Scientist: A tryptophan flanked by a proline and a histidine marks one loop of the site on our target, a bacterial Rieske (2Fe-2S) protein.

The target sequence is: MVSKGVDLGAVEAFADGAVQRVEAGGRGLVVVRHGDVFYVLRDICPHQGARLSDGQVTGQVAECGLGGEAVLERDGEILVCPWHGWQFDLCTGRSLVDGEKNRVRSYPVRIAAGRVLLELD

The starting design, a 93-residue minibinder, is: SRRVKIADVYKEIYELLKEFDPKQAQKLIDVIGPSTDSKEINRQIKKNPRELKEALEDIQDKIWDRSDPSDPNHRQLFFLINLLIQMLEVLLQ

A model of the two together, with the target as the first chain:
Amino acid sequence: MVSKGVDLGAVEAFADGAVQRVEAGGRGLVVVRHGDVFYVLRDICPHQGARLSDGQVTGQVAECGLGGEAVLERDGEILVCPWHGWQFDLCTGRSLVDGEKNRVRSYPVRIAAGRVLLELD
Amino acid sequence: SRRVKIADVYKEIYELLKEFDPKQAQKLIDVIGPSTDSKEINRQIKKNPRELKEALEDIQDKIWDRSDPSDPNHRQLFFLINLLIQMLEVLLQ
């Protein structure tokens, strides 16, 4: 089996919940770890060019009821731009608002031999 | 899944916004009232959810150009405004 990915580092270099910038393949990328799953996006918000790696992760509002509570699902799977709070689905790179027009390039990631490997097309 | 109290989000928005722009914070008081009690805040949100959403959108438009990304309070304020708008969108469905 031949590894074809760009090596982003050891899995343990990324704490659970980490949101970290890396430079790979001539690009600034943001790496987000959620448990044993890694997400990689271009580290640029399409809104006004903020670095998404300066942001934070959250969940998606799934329910909001009359009892004064909201239920957030997919916690750790939504990345928040630090400038104006735009929210991006880490699975797809799409904004939660108008995601067909507002998208960040995402890249497939795999783990091999304890290393985080990025597939650049 | 994670449960979040809507009144707690509202209170944090108000406190951050009051420090950022008291005139814009007054728009929230005009809709929800001056109470800091969570039960009263929830009652007012339930009574006026569309009005609160519109106020938050108006506030967002007014403060958009003054974001300072080096200030963690500005980052939090903008995040929470969008979060509450999403909560209200779901509530109004």

How do they meet?

Colleague: Every structure and outcome here is computed, and nothing is measured. The binder's first strand pairs with the target backbone at Ala70 and Leu72. Its last helix lies across target Thr58, Val61 and Cys64, and a binder loop reaches that tryptophan, target Trp83.

Scientist: How does a mutant with p.Lys46Trp, p.Arg75Lys and p.Gln86Ala fare?

Colleague: It scores above the start and becomes the template, the design that further substitutions build on. In the binder's third helix, Trp46 rests against target Leu66 as lysine did, offering a broader nonpolar face. In the last helix, Lys75 trades contact with target Pro82 for a backbone hydrogen bond to target Gln56, while Ala86 gives up a hydrogen bond to target Gln87. No single substitution can take the credit.

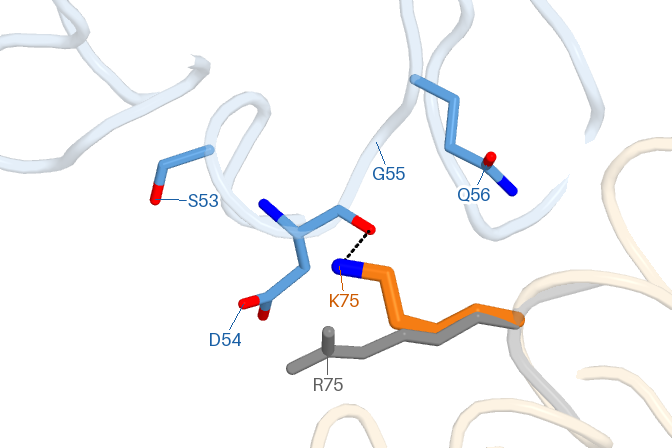
Binder p.Arg75Lys near target Asp54 and Gln56, with the old side chain in gray overlaid on the new pose, the new one in orange and target residues in blue. Dashes in these pictures mark polar contacts in a single prediction; the discussion ignores those that don't recur across predictions.

Scientist: What about p.Lys75His, p.Phe79Asn and p.Leu91Gln, all in that last helix?

Colleague: The mutant scores far below the template. Binder Phe79 lay against target Gln56 and Thr58, whereas asparagine only hydrogen-bonds to Gln56. Binder Gln91 leaves target Cys64 for Leu66, and binder His75 bonds to the backbone of target Asp54. The new polar contacts probably fail to repay the loss of two hydrophobic side chains.

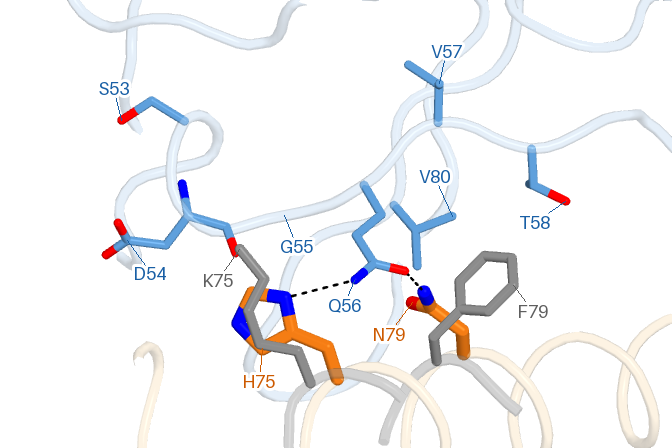
Binder p.Lys75His and p.Phe79Asn with target Asp54, Gln56, Thr58 and Val80.

Scientist: And p.Val4Ile with p.Trp64Phe and p.Gln76Lys?

Colleague: That one scores below the template. On the binder strand, Ile4 keeps valine's contacts with target Ala70 and Leu72, and in the binder loop Phe64 still meets target Trp83 and His84. Binder position 76 loses a glancing contact with target Gln56, and binder Pro69 leaves target Asp54. These small differences don't clearly explain the drop.

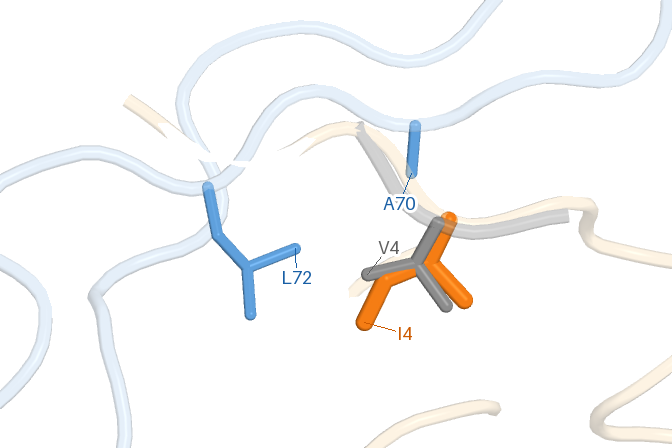
Binder p.Val4Ile beside target Ala70 and Leu72.

Scientist: Where do p.Ser1Ile, p.Arg3Gln and p.Gln60Asn land?

Colleague: Below the template. Binder Arg3 lay along target Glu69 and Val71, forming a salt bridge with the glutamate, and glutamine only grazes them. In the binder's fourth helix, Asn60 exchanges contact with target His84 for a hydrogen bond to the backbone of target Trp83. Binder Ile1 adds hydrophobic surface yet hardly engages the target. Any of these could contribute.

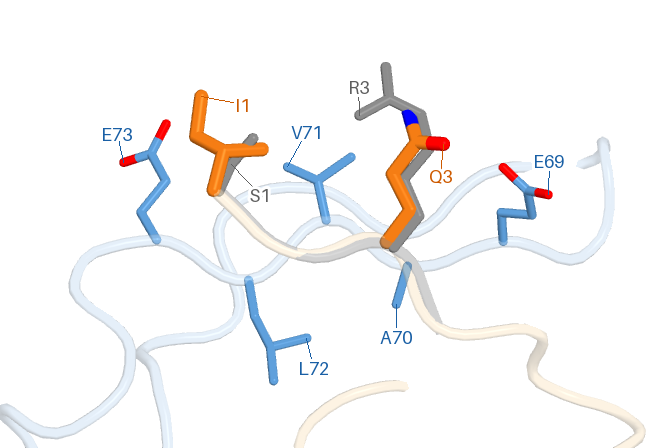
Binder p.Arg3Gln and p.Ser1Ile along the target strand from Glu69 to Glu73.

Scientist: Suppose p.Gln60Asn comes with p.Arg3Lys instead.

Colleague: Then the mutant scores level with the template, which stays. Binder Asn60 makes the same bond, and Lys3 also lacks the salt bridge to target Glu69. So the previous drop more likely involves binder Ile1, or glutamine itself at position 3, than the missing bridge alone.

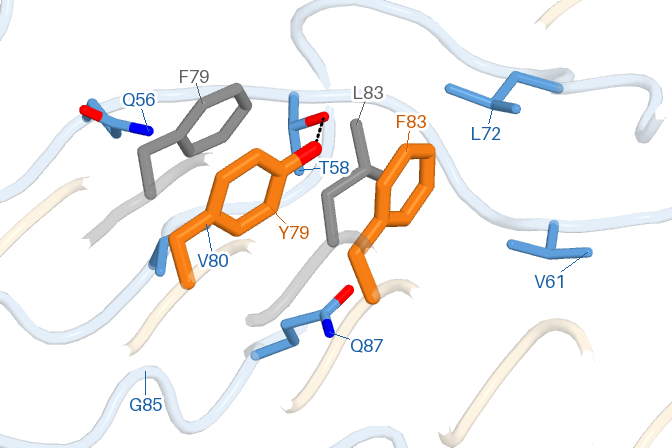
Binder p.Phe79Tyr and p.Leu83Phe with target Thr58, Val61, Leu72 and Val80.

Scientist: What happens with p.Phe79Tyr and p.Leu83Phe?

Colleague: Together they score far below the template. Binder Tyr79 hydrogen-bonds to target Thr58, while binder Arg2 loses its own bond to that threonine. Binder Phe83 presses on target Val61 and Leu72, which leucine only brushed. The added bulk may crowd the place where the binder's helix and strand meet the target.

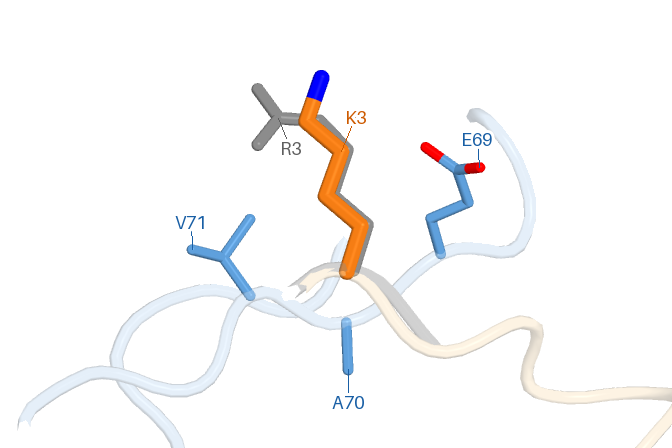
Binder p.Arg3Lys beside target Glu69, Ala70 and Val71.

Scientist: How about p.Val90Leu alone?

Colleague: It scores below the template. Near the end of the last helix, binder Val90 sits against target Val61, Glu63 and Cys64. Leucine keeps those neighbors and adds target Ala62. Touching more need not mean fitting better, and this spot seems sized for the shorter valine.

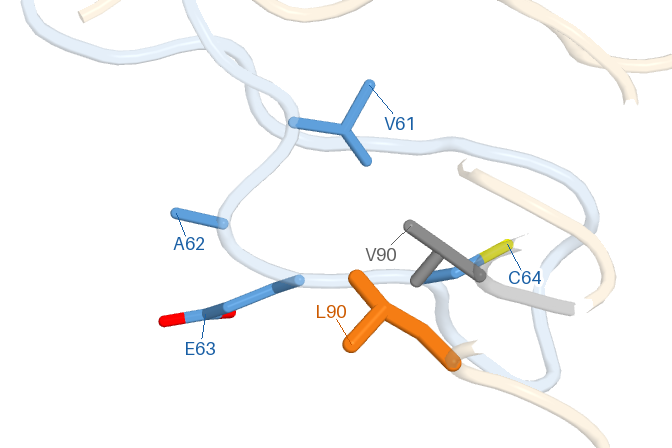
Binder p.Val90Leu against target Val61, Ala62, Glu63 and Cys64.

Scientist: And p.Asn82Asp together with p.Val90Leu?

Colleague: This pair scores far below the template. Binder Leu90 repeats its contacts, so the extra loss points to Asp82, in the same helix. It lies on target Gly85 as asparagine did and adds a hydrogen bond to that backbone, but partly burying a negative charge probably costs more than the bond returns.

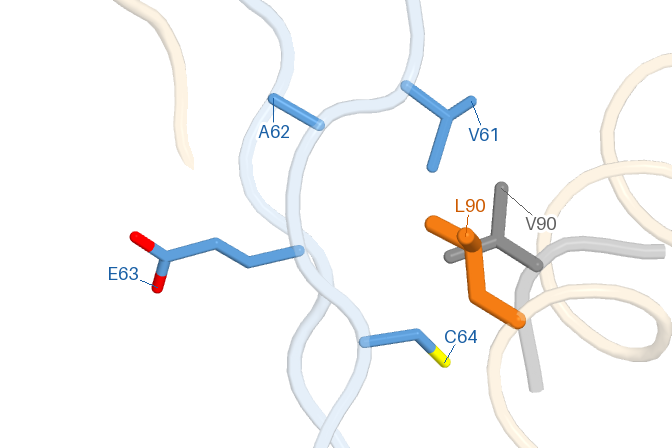
Binder p.Val90Leu in the double mutant, with target Val61 through Cys64.

Scientist: In the binder loop, what do p.Trp64Ile and p.Pro69Gly do?

Colleague: They score about even with the template and aren't kept. Binder Ile64 still reaches target Trp83 and His84, while Gly69 drops proline's contact with target Asp54. Neither the large ring nor the proline looks essential in this pairing.

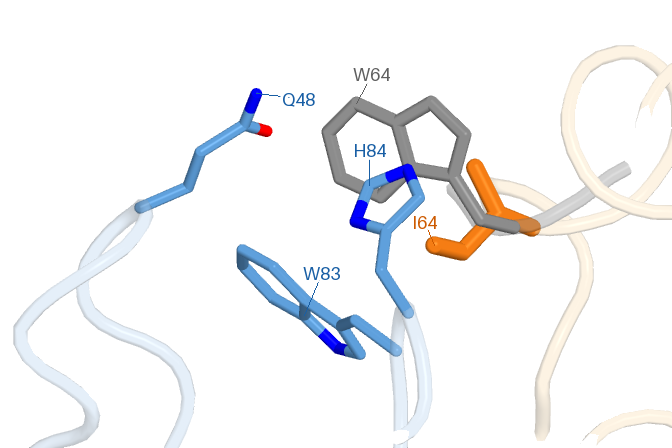
Binder p.Trp64Ile near target Gln48, Trp83 and His84.

Scientist: What of p.Lys75Thr with p.Asn82His?

Colleague: The mutant roughly ties with the template, so nothing carries forward. Binder Thr75 keeps the bond to target Gln56, which uses the binder backbone and needs no lysine. Binder His82 extends beyond target Gly85 to Val80 and His84, and bonds to the backbone of target Pro82, for no net gain.

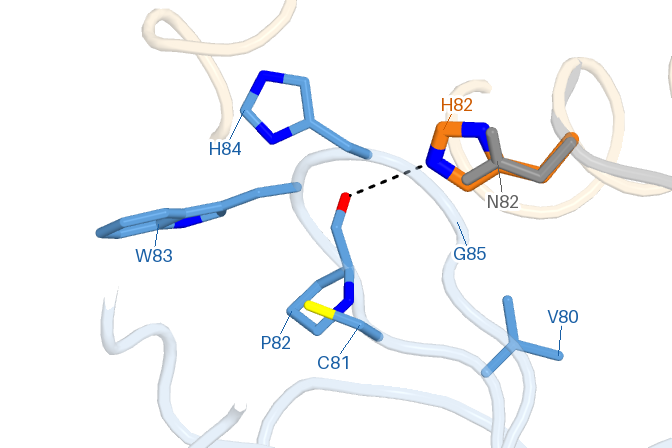
Binder p.Asn82His with the target segment from Val80 to Gly85.

Scientist: Take p.Arg2Lys, p.Ile6Thr and p.Lys75Ile.

Colleague: That combination scores far below the template. Binder Lys2 keeps the backbone pairing with target Leu72 but loses arginine's packing there, its hydrogen bond to target Thr58 and its salt bridge with target Asp75. Arginine's broad guanidinium group can span partners that lysine's amine cannot. Just past the strand, binder Thr6 still bonds to target Gly68 but loses isoleucine's fit against target Cys64, Gly68 and Glu69. Binder Ile75 retains its backbone bond, making the other two substitutions the likelier causes.

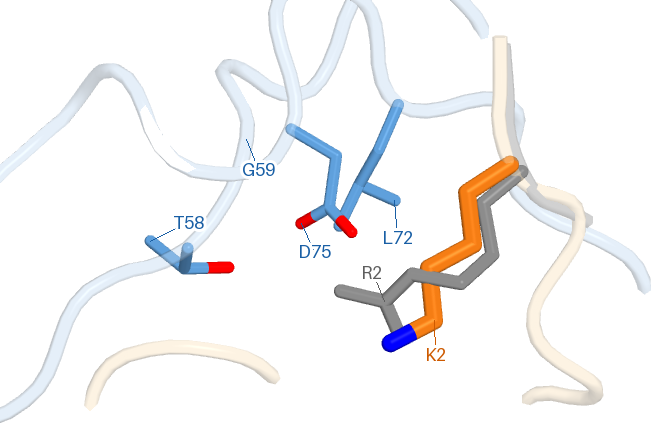
Binder p.Arg2Lys with target Thr58, Gly59, Leu72 and Asp75.

Scientist: What does p.Asn82Ala do by itself?

Colleague: It scores above the template and replaces it. Binder Ala82 rests on target Gly85 just as asparagine did, so the contacts don't explain the gain. Alanine favors helices and brings no polar side chain to bury, and either property might help.

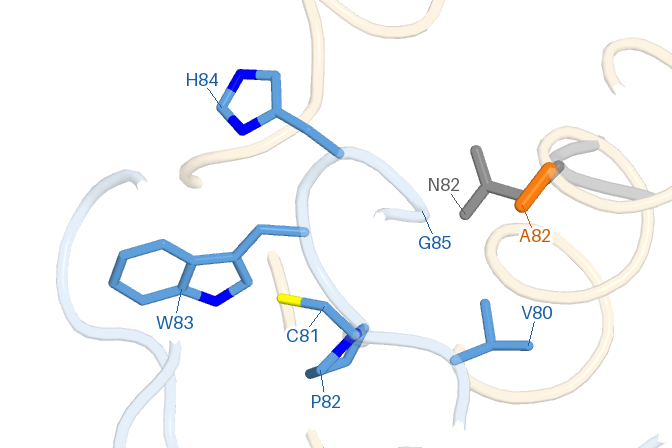
Binder p.Asn82Ala with the target segment from Val80 to Gly85.

Scientist: And p.Arg3Ile on that template?

Colleague: It scores about the same, and arginine stays. Binder Ile3 covers target Glu69 and Val71 without the salt bridge. Branched side chains like isoleucine suit strands, and a positive charge appears dispensable here.

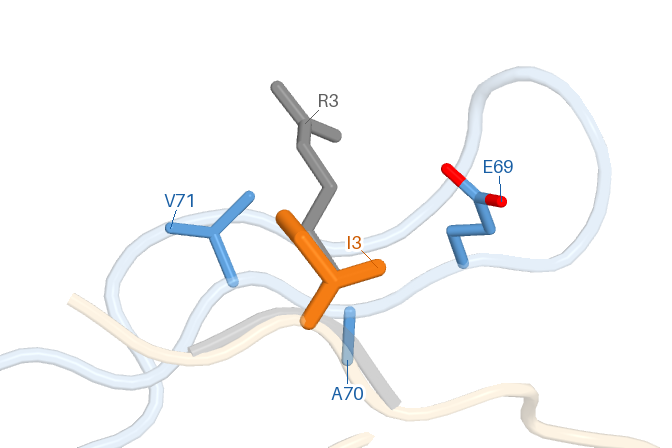
Binder p.Arg3Ile beside target Glu69, Ala70 and Val71.

Scientist: How do p.Trp64Met, p.Pro69Tyr and p.Ala86Tyr compare?

Colleague: They score below the template, although each adds contact. Binder Met64 touches target His84 as well as Trp83. Binder Tyr69 keeps target Asp54, reaches target Pro82 and hydrogen-bonds to target Trp83. Binder Tyr86 leans on target Val61 and Gln87, which alanine scarcely reached. The contacts leave the loss unexplained.

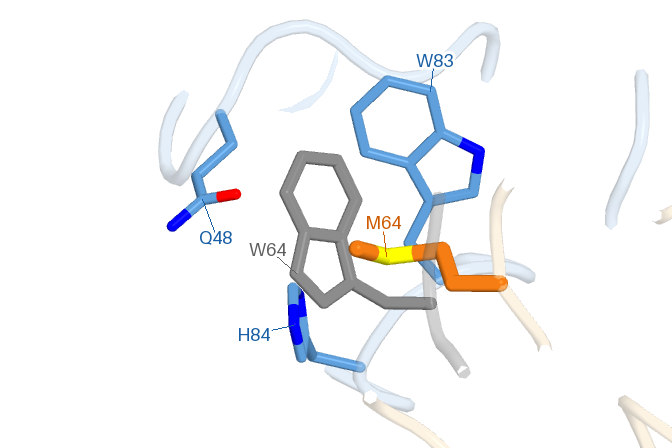
Binder p.Trp64Met near target Gln48, Trp83 and His84.

Scientist: What about p.Ser67Phe with p.Leu91Met?

Colleague: This mutant scores above the template, and both substitutions carry forward. In the binder loop, Ser67 had no stable partner, whereas phenylalanine settles against target Asp54, Pro82 and Trp83. Proline and tryptophan rings are good partners for an aromatic side chain. Binder Met91 keeps leucine's contact with target Cys64, which binder Met87 now joins. The new ring is a plausible cause, but the two substitutions aren't separated.

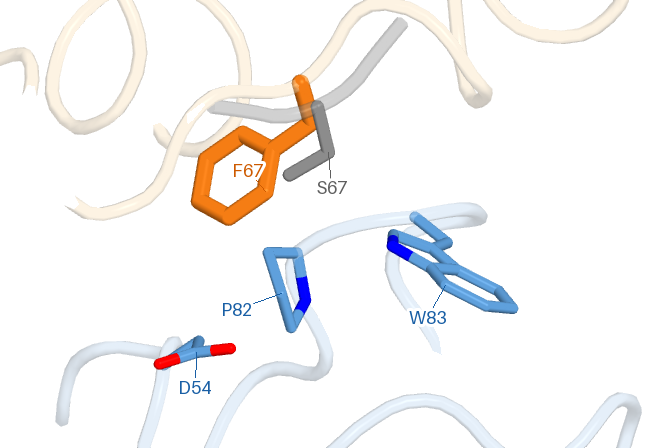
Binder p.Ser67Phe with target Asp54, Pro82 and Trp83.

Scientist: And p.Lys5His, p.Phe67Arg and p.Met87Tyr?

Colleague: They score far below the new template. Binder Arg67 forms a salt bridge with target Asp54 but abandons target Pro82 and Trp83. In the last helix, binder Tyr87 keeps target Val61 and Ala70 but loses Cys64, while on the strand binder His5 engages target Glu69 more closely. Binder Arg2 also loses its bond to target Thr58. Lost nonpolar packing may outweigh the new charge pair.

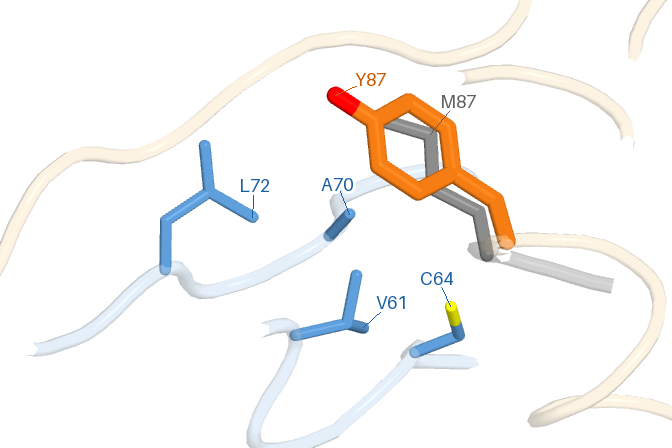
Binder p.Met87Tyr among target Val61, Cys64, Ala70 and Leu72.

Scientist: How does p.Ile6Arg fare with p.Ala82Ile?

Colleague: The pair scores below the template. Binder Arg6 gains a hydrogen bond to the backbone of target Gly65 but leaves target Glu69. Binder Ile82 spreads from target Gly85 onto Val80 and Pro82, while binder Phe79 loses target Val80 and binder Phe67 loses target Asp54. Isoleucine may be displacing its neighbors, though arginine could share the blame.

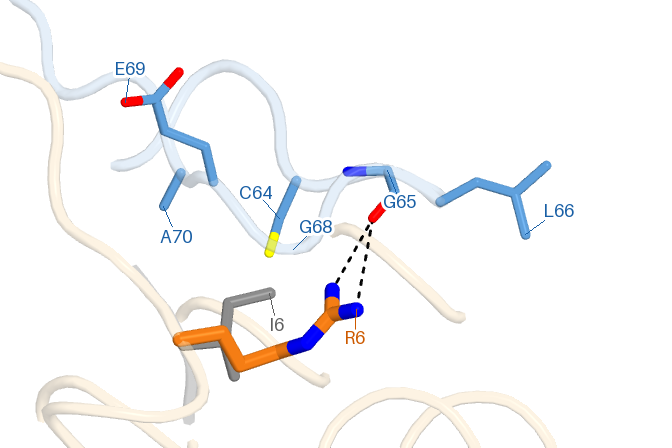
Binder p.Ile6Arg with target Cys64, Gly65, Gly68 and Glu69.

Scientist: Which design comes out best overall?

Colleague: The current template, carrying p.Lys46Trp, p.Ser67Phe, p.Arg75Lys, p.Asn82Ala, p.Gln86Ala and p.Leu91Met. It scores far above the start, and its interface is predicted with confidence.

Its sequence is: SRRVKIADVYKEIYELLKEFDPKQAQKLIDVIGPSTDSKEINRQIWKNPRELKEALEDIQDKIWDRFDPSDPNHKQLFFLIALLIAMLEVMLQ

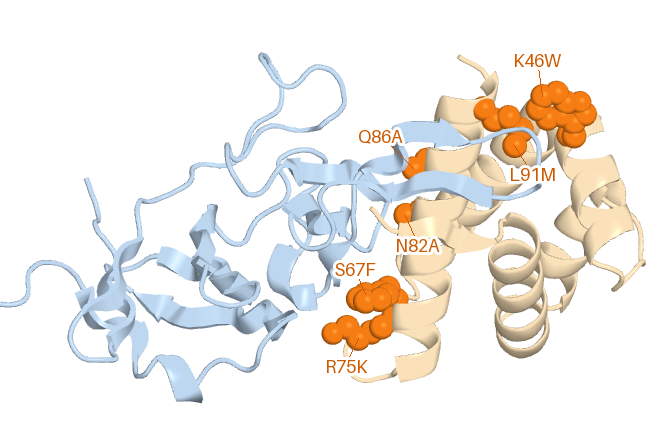
The whole final complex, with the target pale blue, the binder pale orange and side chains that differ from the start as orange spheres.

Scientist: So what does this target want from a binder?

Colleague: The predictions favor backbone pairing with target Gly68, Ala70 and Leu72. Along that stretch, binder Arg2 links target Thr58 and Asp75, and binder Val4 and Ile6 supply hydrophobic packing. Binder position 3 can do without its salt bridge.

On the binder's last helix, they favor Phe79 over target Thr58, a small Ala82 against target Gly85, and nonpolar Met87, Val90 and Met91 around target Val61 and Cys64. Aromatic residues cover the target's loops, with binder Trp46 on Leu66, binder Trp64 on Trp83 and His84, and binder Phe67 on Pro82 and Trp83. The preferences for binder Ala82 and Val90 rest on single substitutions, while the rest come from combinations and are less certain.

They disfavor leucine at binder position 90 and aspartate at 82, and probably also extra bulk at 79 and 83 or polar replacements at 6, 67, 79 and 91. An added hydrogen bond or contact is not enough to predict a better design.